# Mutations in a minibinder against a cyanobacterial DUF559 protein

The target is a DUF559 domain-containing protein from Cyanobacteriota.

Target sequence: MSEITVLPICPDWAAKASELELAFGQLWVELYPRLDLYVEQKLIPKRRFRFDFCHYPSRVAIEIQGYGPGHYSKRGVDRDNLKHRLAAENGWLVVAVEGEKVRDAEEHHRIAKIIDGRAKEAA

Starting binder: DELYAMLAPLLKAASGITDKKLHREALVAYFKARSVLKQSSDPDKIKRAIRKNMKEVKKLAAAQ

Predicted structure:
Amino acid sequence: MSEITVLPICPDWAAKASELELAFGQLWVELYPRLDLYVEQKLIPKRRFRFDFCHYPSRVAIEIQGYGPGHYSKRGVDRDNLKHRLAAENGWLVVAVEGEKVRDAEEHHRIAKIIDGRAKEAA
Amino acid sequence: DELYAMLAPLLKAASGITDKKLHREALVAYFKARSVLKQSSDPDKIKRAIRKNMKEVKKLAAAQ
Repeated sequence: MSEITVLPICPDWAAKASELELAFGQLWVELYPRLDLYVEQKLIPKRRFRFDFCHYPSRVAIEIQGYGPGHYSKRGVDRDNLKHRLAAENGWLVVAVEGEKVRDAEEHHRIAKIIDGRAKEAA
Repeated sequence: DELYAMLAPLLKAASGITDKKLHREALVAYFKARSVLKQSSDPDKIKRAIRKNMKEVKKLAAAQ
């Protein structure tokens, strides 16, 4: 992993993110302005999988589940399963958020609680 | 802290825009101001960024 670029939610990302990702990020910064998430990060060595959001100290990755046809095809399901299995092998907990939940504050609170708990254990 | 509280009115203004294209542009403006807060310890620089981007959001709101 490049040590480098801290890419929290930012203007360039906001200009290009899907509508669901933008909605999630908007509510996240409203509720948790000091709890930075990184965007579109590759977390698995030698693979091209990108995770919508992640938090490095807790090793929580967040995936927004859209309603596109690929998410419900066999190939799409197999790819998602592989992605999540490889994330687990690399120490990442992947939390999937349904598209209709991106604007649900209680969903954000649940994720933040997971992040806080895992960050404390890692410290 | 109090500087993060200065961002809240800007986010609220951006959230009030219902046109999807203009709303995204307003959020970009919000995140520009937020980036300055994350990268600077100079309160005046942060305040200027917030005022500049609030002007942009108000312009976008008027255009919808």

All structures and outcomes here are computed rather than measured, and real binding may differ.

Round 1. With G16K and R34F, the binder is predicted to outperform the starting design. On binder helix 2, Arg34 gives up a salt bridge with target Asp36 and a hydrogen bond to the Pro33 backbone. Phe34 instead rests on target Val29 and Pro33, a nonpolar patch that plausibly suits a ring. Binder position 16 makes no steady contact before or after, though its contribution is not isolated. Both mutations are kept.

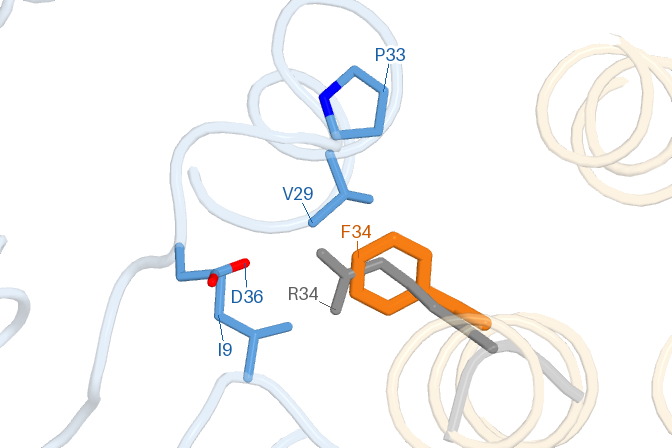
R34F, with the old side chain gray, the new one orange, and target Ile9, Val29, Pro33 and Asp36 blue. Here and below, any dashes link polar atoms that lie close in one sampled model; only those that persist from model to model count as bonds in the text.

Round 2. After D1Y and Y4A, predicted binding stays about level with the best design so far. Binder Tyr1 has no lasting contact, and Ala4 loses the tyrosine's packing against target Pro33 and Arg34. Binder Leu3 now meets target Pro33, which may compensate. Neither mutation is kept.

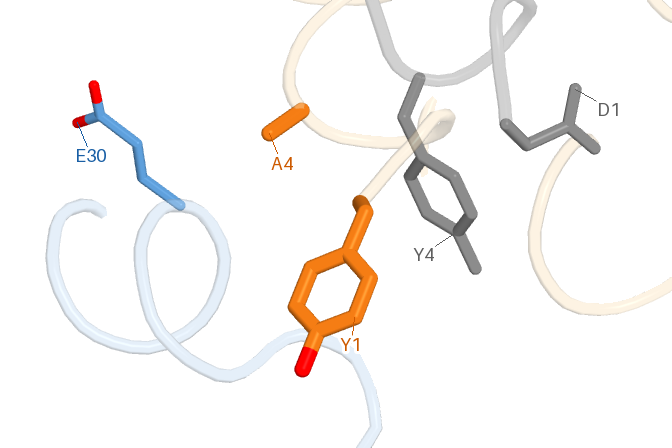
Y4A and D1Y with target Glu30, the old binder laid onto the new pose.

Round 3. For K32V and F34L, the predicted change in binding is a large decrease. Binder Val32 still touches target Pro11, while Leu34 keeps target Val29 but loses Pro33. The cost could come from losing the broad ring, the lysine's charge, or helix stability, which valine supports poorly.

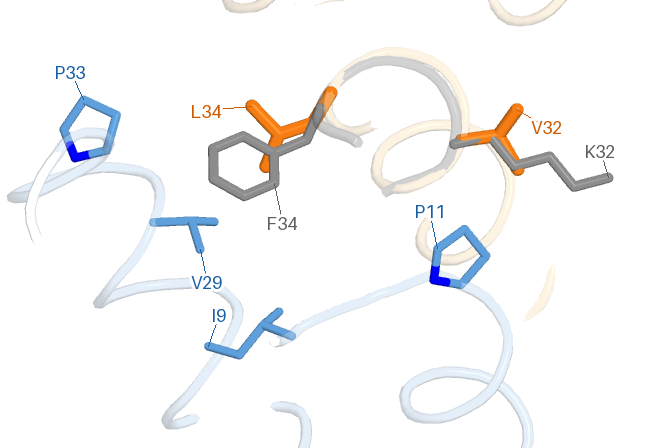
F34L and K32V with target Ile9, Pro11, Val29 and Pro33.

Round 4. Owing to S15D, K32E, F34K and K58E, the modelled complex weakens sharply, and no reliable pose emerges. Binder Ser15 and Lys58 have no steady contacts to lose. Placing a charge where binder Phe34 covers target Val29 and Pro33 is one likely cause, and reversing the charge beside target Pro11 is another.

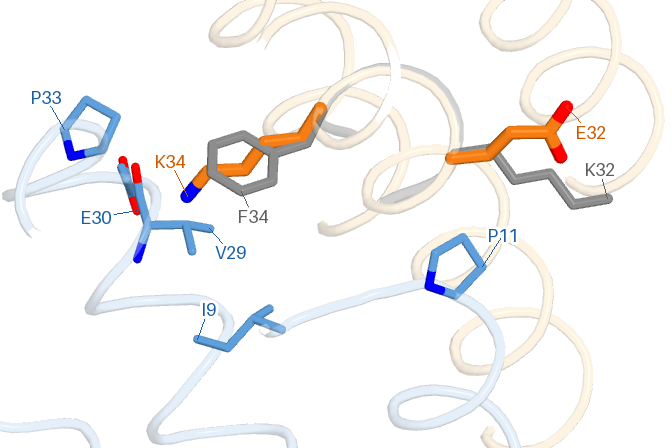
F34K and K32E laid onto the earlier pose, with target Pro11, Val29, Glu30 and Pro33.

Round 5. Introduced into the best design so far, L11N and K38M loosen predicted binding. On binder helix 1, Asn11 replaces packing against target Gln26 and Glu30 with hydrogen bonds to both. Binder Met38 loses the lysine's salt bridge with target Asp36 and hydrogen bond to the Pro33 backbone, which may be the costlier change.

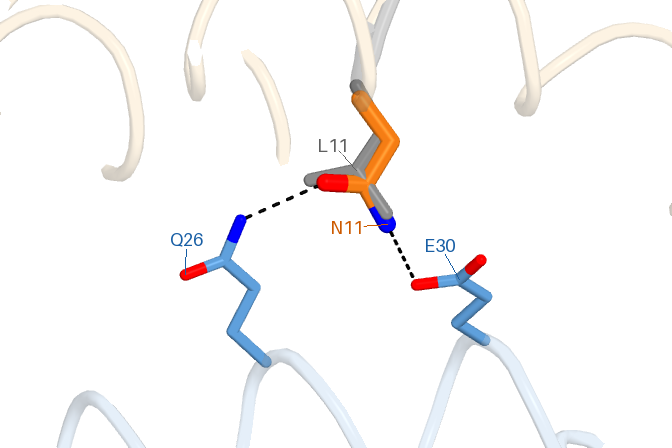
L11N with target Gln26 and Glu30.

Round 6. L11D, R24E, F31G and S35N are expected to make a far looser binder, whose placement is uncertain. Glycine removes the binder's Phe31 ring from target Ile9, Pro11, Trp13, Ala14, Gln26 and Val29. The acids at binder positions 11 and 24 would also face target Glu30 and Glu19, so lost packing and repulsion may both contribute.

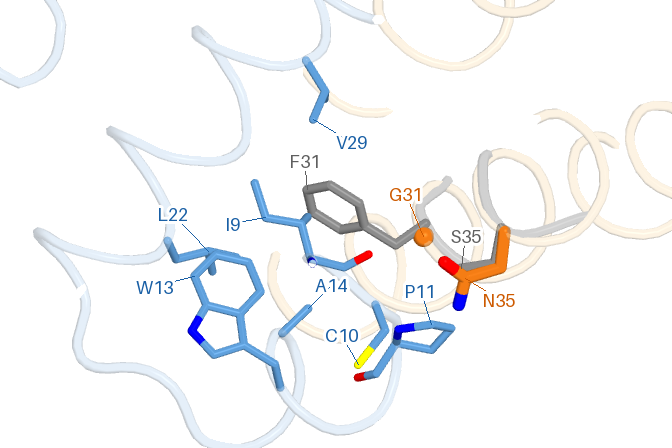
F31G and S35N laid onto the earlier pose, with target Ile9, Cys10, Pro11, Trp13 and Val29.

Round 7. With R24W and K38E, the binder is predicted to fall far below the best design so far, without a dependable pose. Binder Arg24 ordinarily donates hydrogen bonds to the backbone of target Ala14 and Ala17 and pairs with Glu19, a combination tryptophan is unlikely to match. Binder Glu38 would bring a like charge to target Asp36.

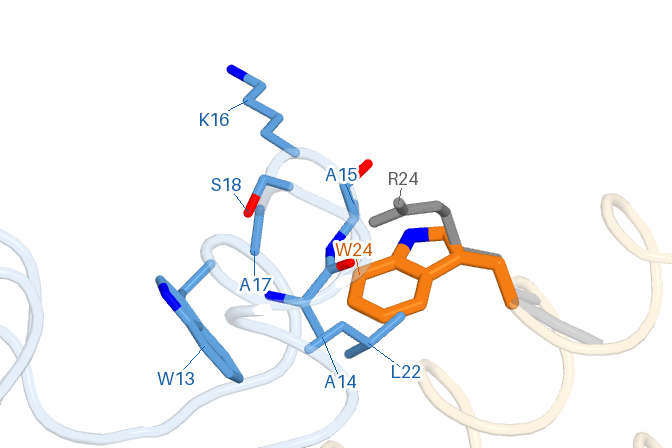
R24W laid onto the earlier pose, with target Ala14, Ala15, Ala17 and Leu22.

Round 8. After Y4L, K20N, R24Y and K38D, predicted binding deteriorates greatly, and the new contacts cannot be assigned. The binder loses Lys20 and Arg24 beside target Glu19, and Lys38 beside target Asp36. Stripping positive partners from these acids probably hurts, though no mutation can be singled out.

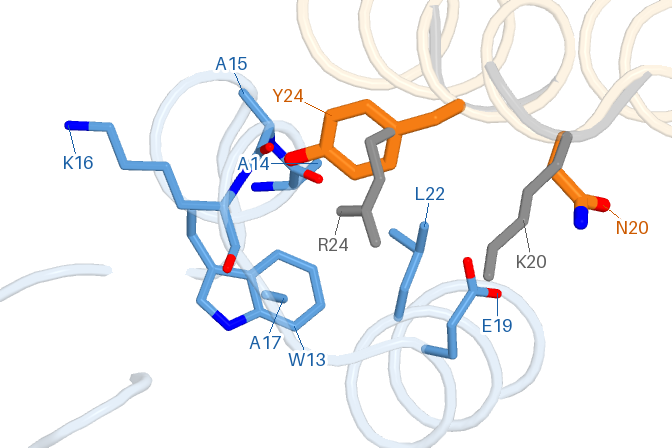
R24Y and K20N laid onto the earlier pose, with target Ala14, Ala17, Glu19 and Leu22.

Round 9. For L11N and H23K, the computed change in binding is an increase. Binder Asn11 trades leucine's packing for a hydrogen bond to target Gln26, which binder Ser15 and Leu27 also now engage, while binder Arg24 loses its salt bridge. Since L11N also appears in the setback of round 5, the accompanying mutation seems to matter, although binder position 23 has no steady contact to explain a gain. Both mutations are kept.

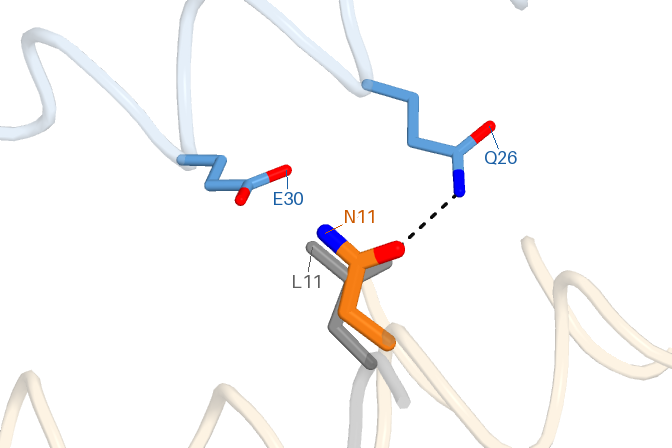
L11N beside target Gln26 and Glu30.

Round 10. With K20R and S35M, the modelled complex stays about as strong as before. Binder Arg20 preserves the salt bridge with target Glu19 but not the packing. Binder Met35 lies against target Cys10 and Pro11, which serine only grazes. The exchange brings no clear net benefit and is not kept.

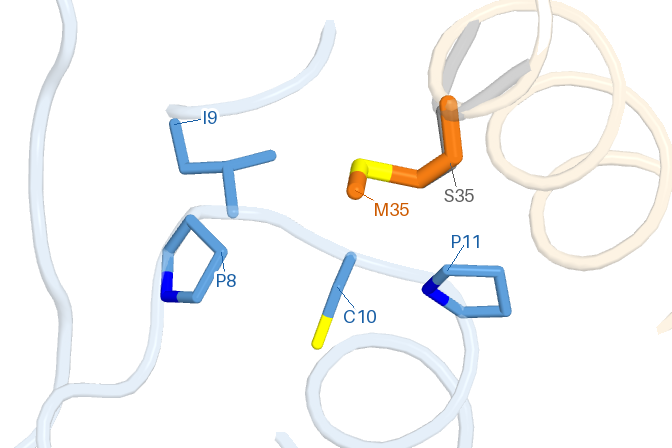
S35M with target Pro8, Ile9, Cys10 and Pro11.

Round 11. Built into the best design so far, N11L and D44K loosen predicted binding. Binder Leu11 exchanges the hydrogen bond to target Gln26 for packing against Glu30. That lost bond may matter, but so may the charge reversal on binder helix 3, despite its lack of steady target contact.

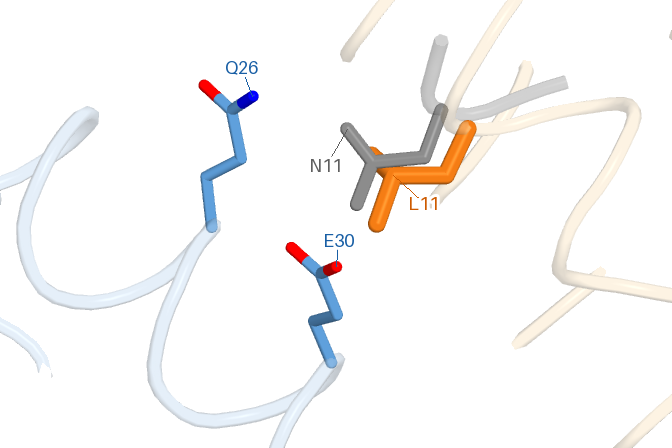
N11L with target Gln26 and Glu30.

Round 12. P9V, N11L, F34Y and S41T are expected to make a tighter binder. Binder Tyr34 keeps the ring against target Val29 and Pro33, reaches Ile9, and hydrogen-bonds to the Pro33 backbone. Binder Leu11 meets target Val29 and Glu30, while binder Val9 and Thr41 make no steady contact. Tyrosine's combination of ring and hydroxyl is a plausible, though not isolated, source of the gain. All four are kept.

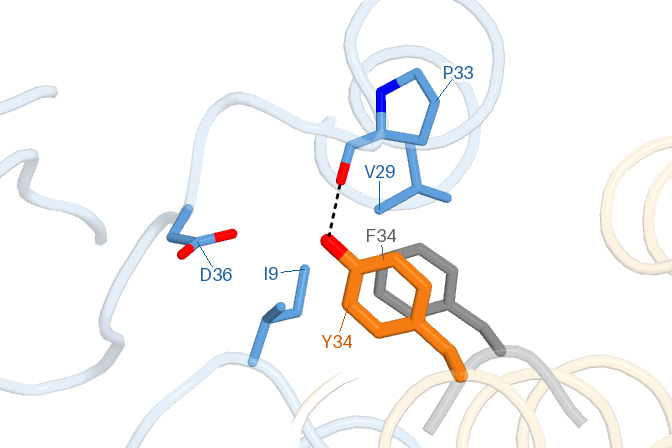
F34Y with target Ile9, Val29, Pro33 and Asp36.

Round 13. With D1S, L11I, S15N and Y34F, the binder is predicted to underperform the best design so far. Binder Ile11 still reaches target Glu30, and binder Asn15 keeps the hydrogen bond to target Gln26. The likelier costs are at binder Ser1, which loses a salt bridge with target Arg34, and binder Phe34, which loses target Ile9 and the backbone hydrogen bond.

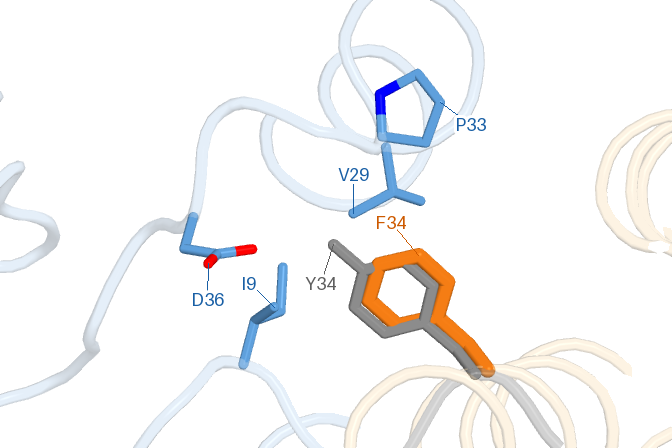
Y34F with target Ile9, Val29, Pro33 and Asp36.

Round 14. After K20H and F31L, predicted binding deteriorates sharply. Binder Leu31 retains target Ile9, Cys10 and Pro11 but no longer reaches Trp13, Ala14 or Val29, suggesting that it underfills this hydrophobic site. Binder His20 also forfeits the salt bridge with target Glu19.

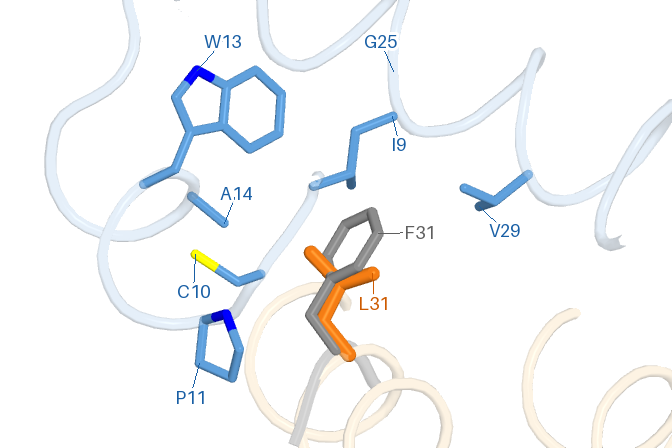
F31L with target Ile9, Cys10, Pro11, Trp13, Ala14 and Val29.

Round 15. For R24A and L27K, the predicted change in binding is a large decrease, with no trustworthy pose. Binder Ala24 cannot supply arginine's side-chain hydrogen bonds or salt bridge. Binder Lys27 puts a charge where leucine lies against target Leu22 and Gln26, probably compounding the loss.

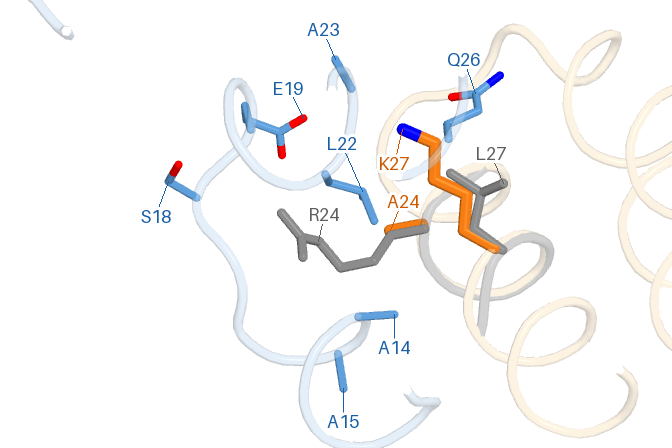
R24A and L27K laid onto the earlier pose, with target Ala14, Glu19, Leu22 and Gln26.

Round 16. Owing to L11F, L27V, F31W and K32R, the modelled complex weakens greatly. Binder Trp31 gains target Gly25 and Gln26 but leaves Cys10 and Pro11. The binder's Phe11, Val27 and Tyr34 lose packing with target Val29, Leu22 and Pro33 respectively, while binder Arg32 stays on target Pro11. The bulkier rings may disturb the fit of both helices.

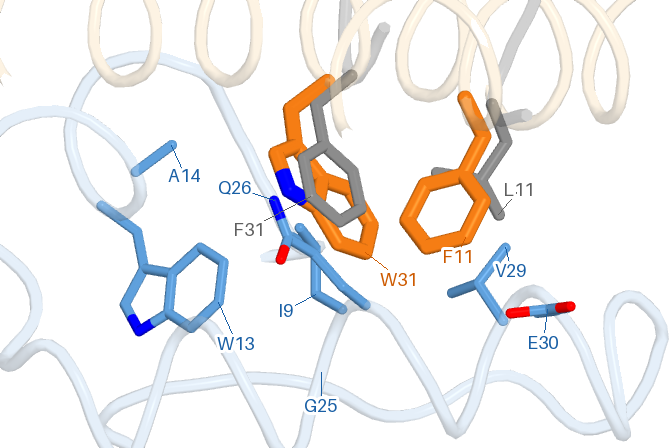
F31W and L11F with target Ile9, Trp13, Gly25, Gln26, Val29 and Glu30.

Round 17. Engineered into the best design so far, F31E and Y34L greatly loosen predicted binding and leave the pose unresolved. Both binder rings covering target Ile9 and Val29 are gone. Burying glutamate on that nonpolar surface would probably be costly, and leucine lacks tyrosine's hydroxyl.

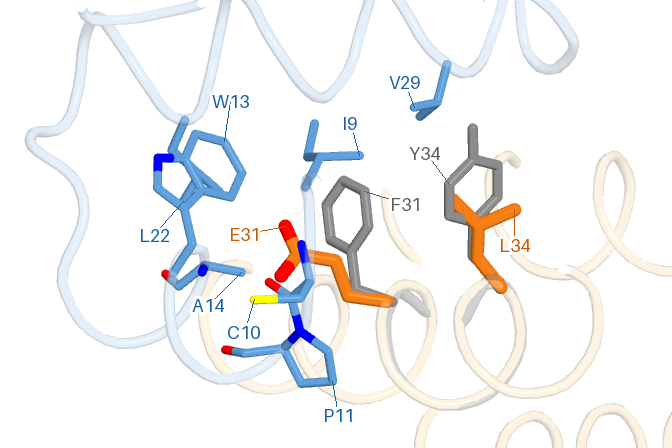
F31E and Y34L laid onto the earlier pose, with target Ile9, Pro11, Trp13 and Val29.

Round 18. R24Y and Y30F are expected to make a much looser binder. Binder Phe30 keeps its contact with target Val29. Binder Tyr24 retains target Leu22 and the Ala17 backbone bond, but loses the Ala14 bond, Ala15 packing and Glu19 salt bridge, making it the likelier cause.

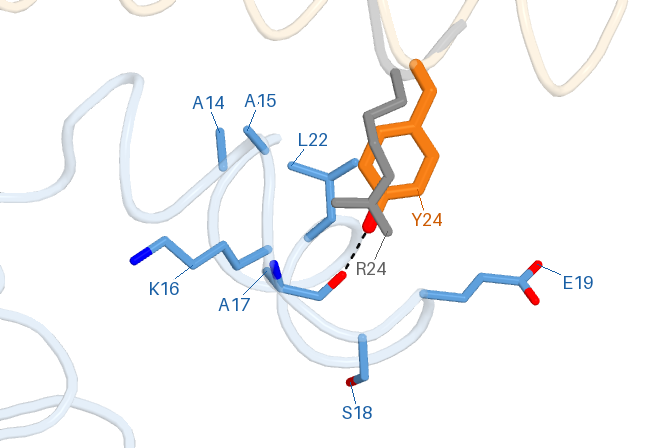
R24Y with target Ala14, Ala15, Ala17, Glu19 and Leu22.

The best design overall comes from round 12. It carries P9V, G16K, H23K, R34Y and S41T, and is predicted to bind far better than the starting design, with a confidently modelled interface.

Final binder: DELYAMLAVLLKAASKITDKKLKREALVAYFKAYSVLKQSTDPDKIKRAIRKNMKEVKKLAAAQ

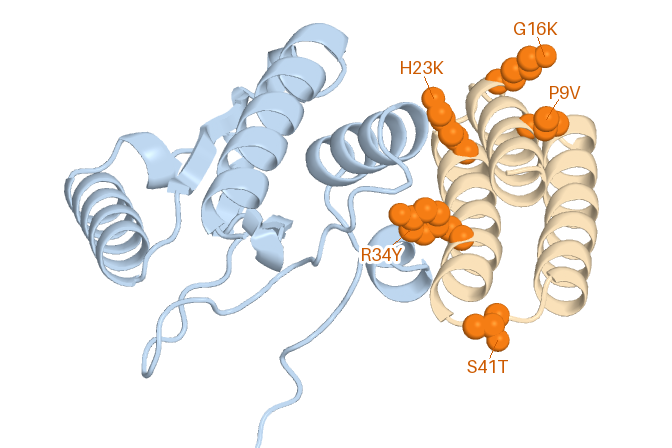
The final complex, with the target pale blue, the binder pale orange, and side chains that differ from the start as orange spheres.

The predictions favor an interface carried by binder helix 2, although each preference is inferred from combined mutations. Its nonpolar center wants Phe31 against the target surface around Ile9, Pro11, Trp13 and Val29, binder Leu27 against target Leu22, and an aromatic ring at binder position 34, preferably tyrosine for its bond to the target's Pro33 backbone. Positive side chains are favored on either side: binder Arg24 for target Glu19 and the nearby backbone, and binder Lys38 for target Asp36. On helix 1, position 11 appears in improved designs as either leucine or asparagine. The predictions argue against shrinking, enlarging or charging binder position 31, placing leucine or lysine at 34, replacing Arg24, and setting acids opposite the target's own.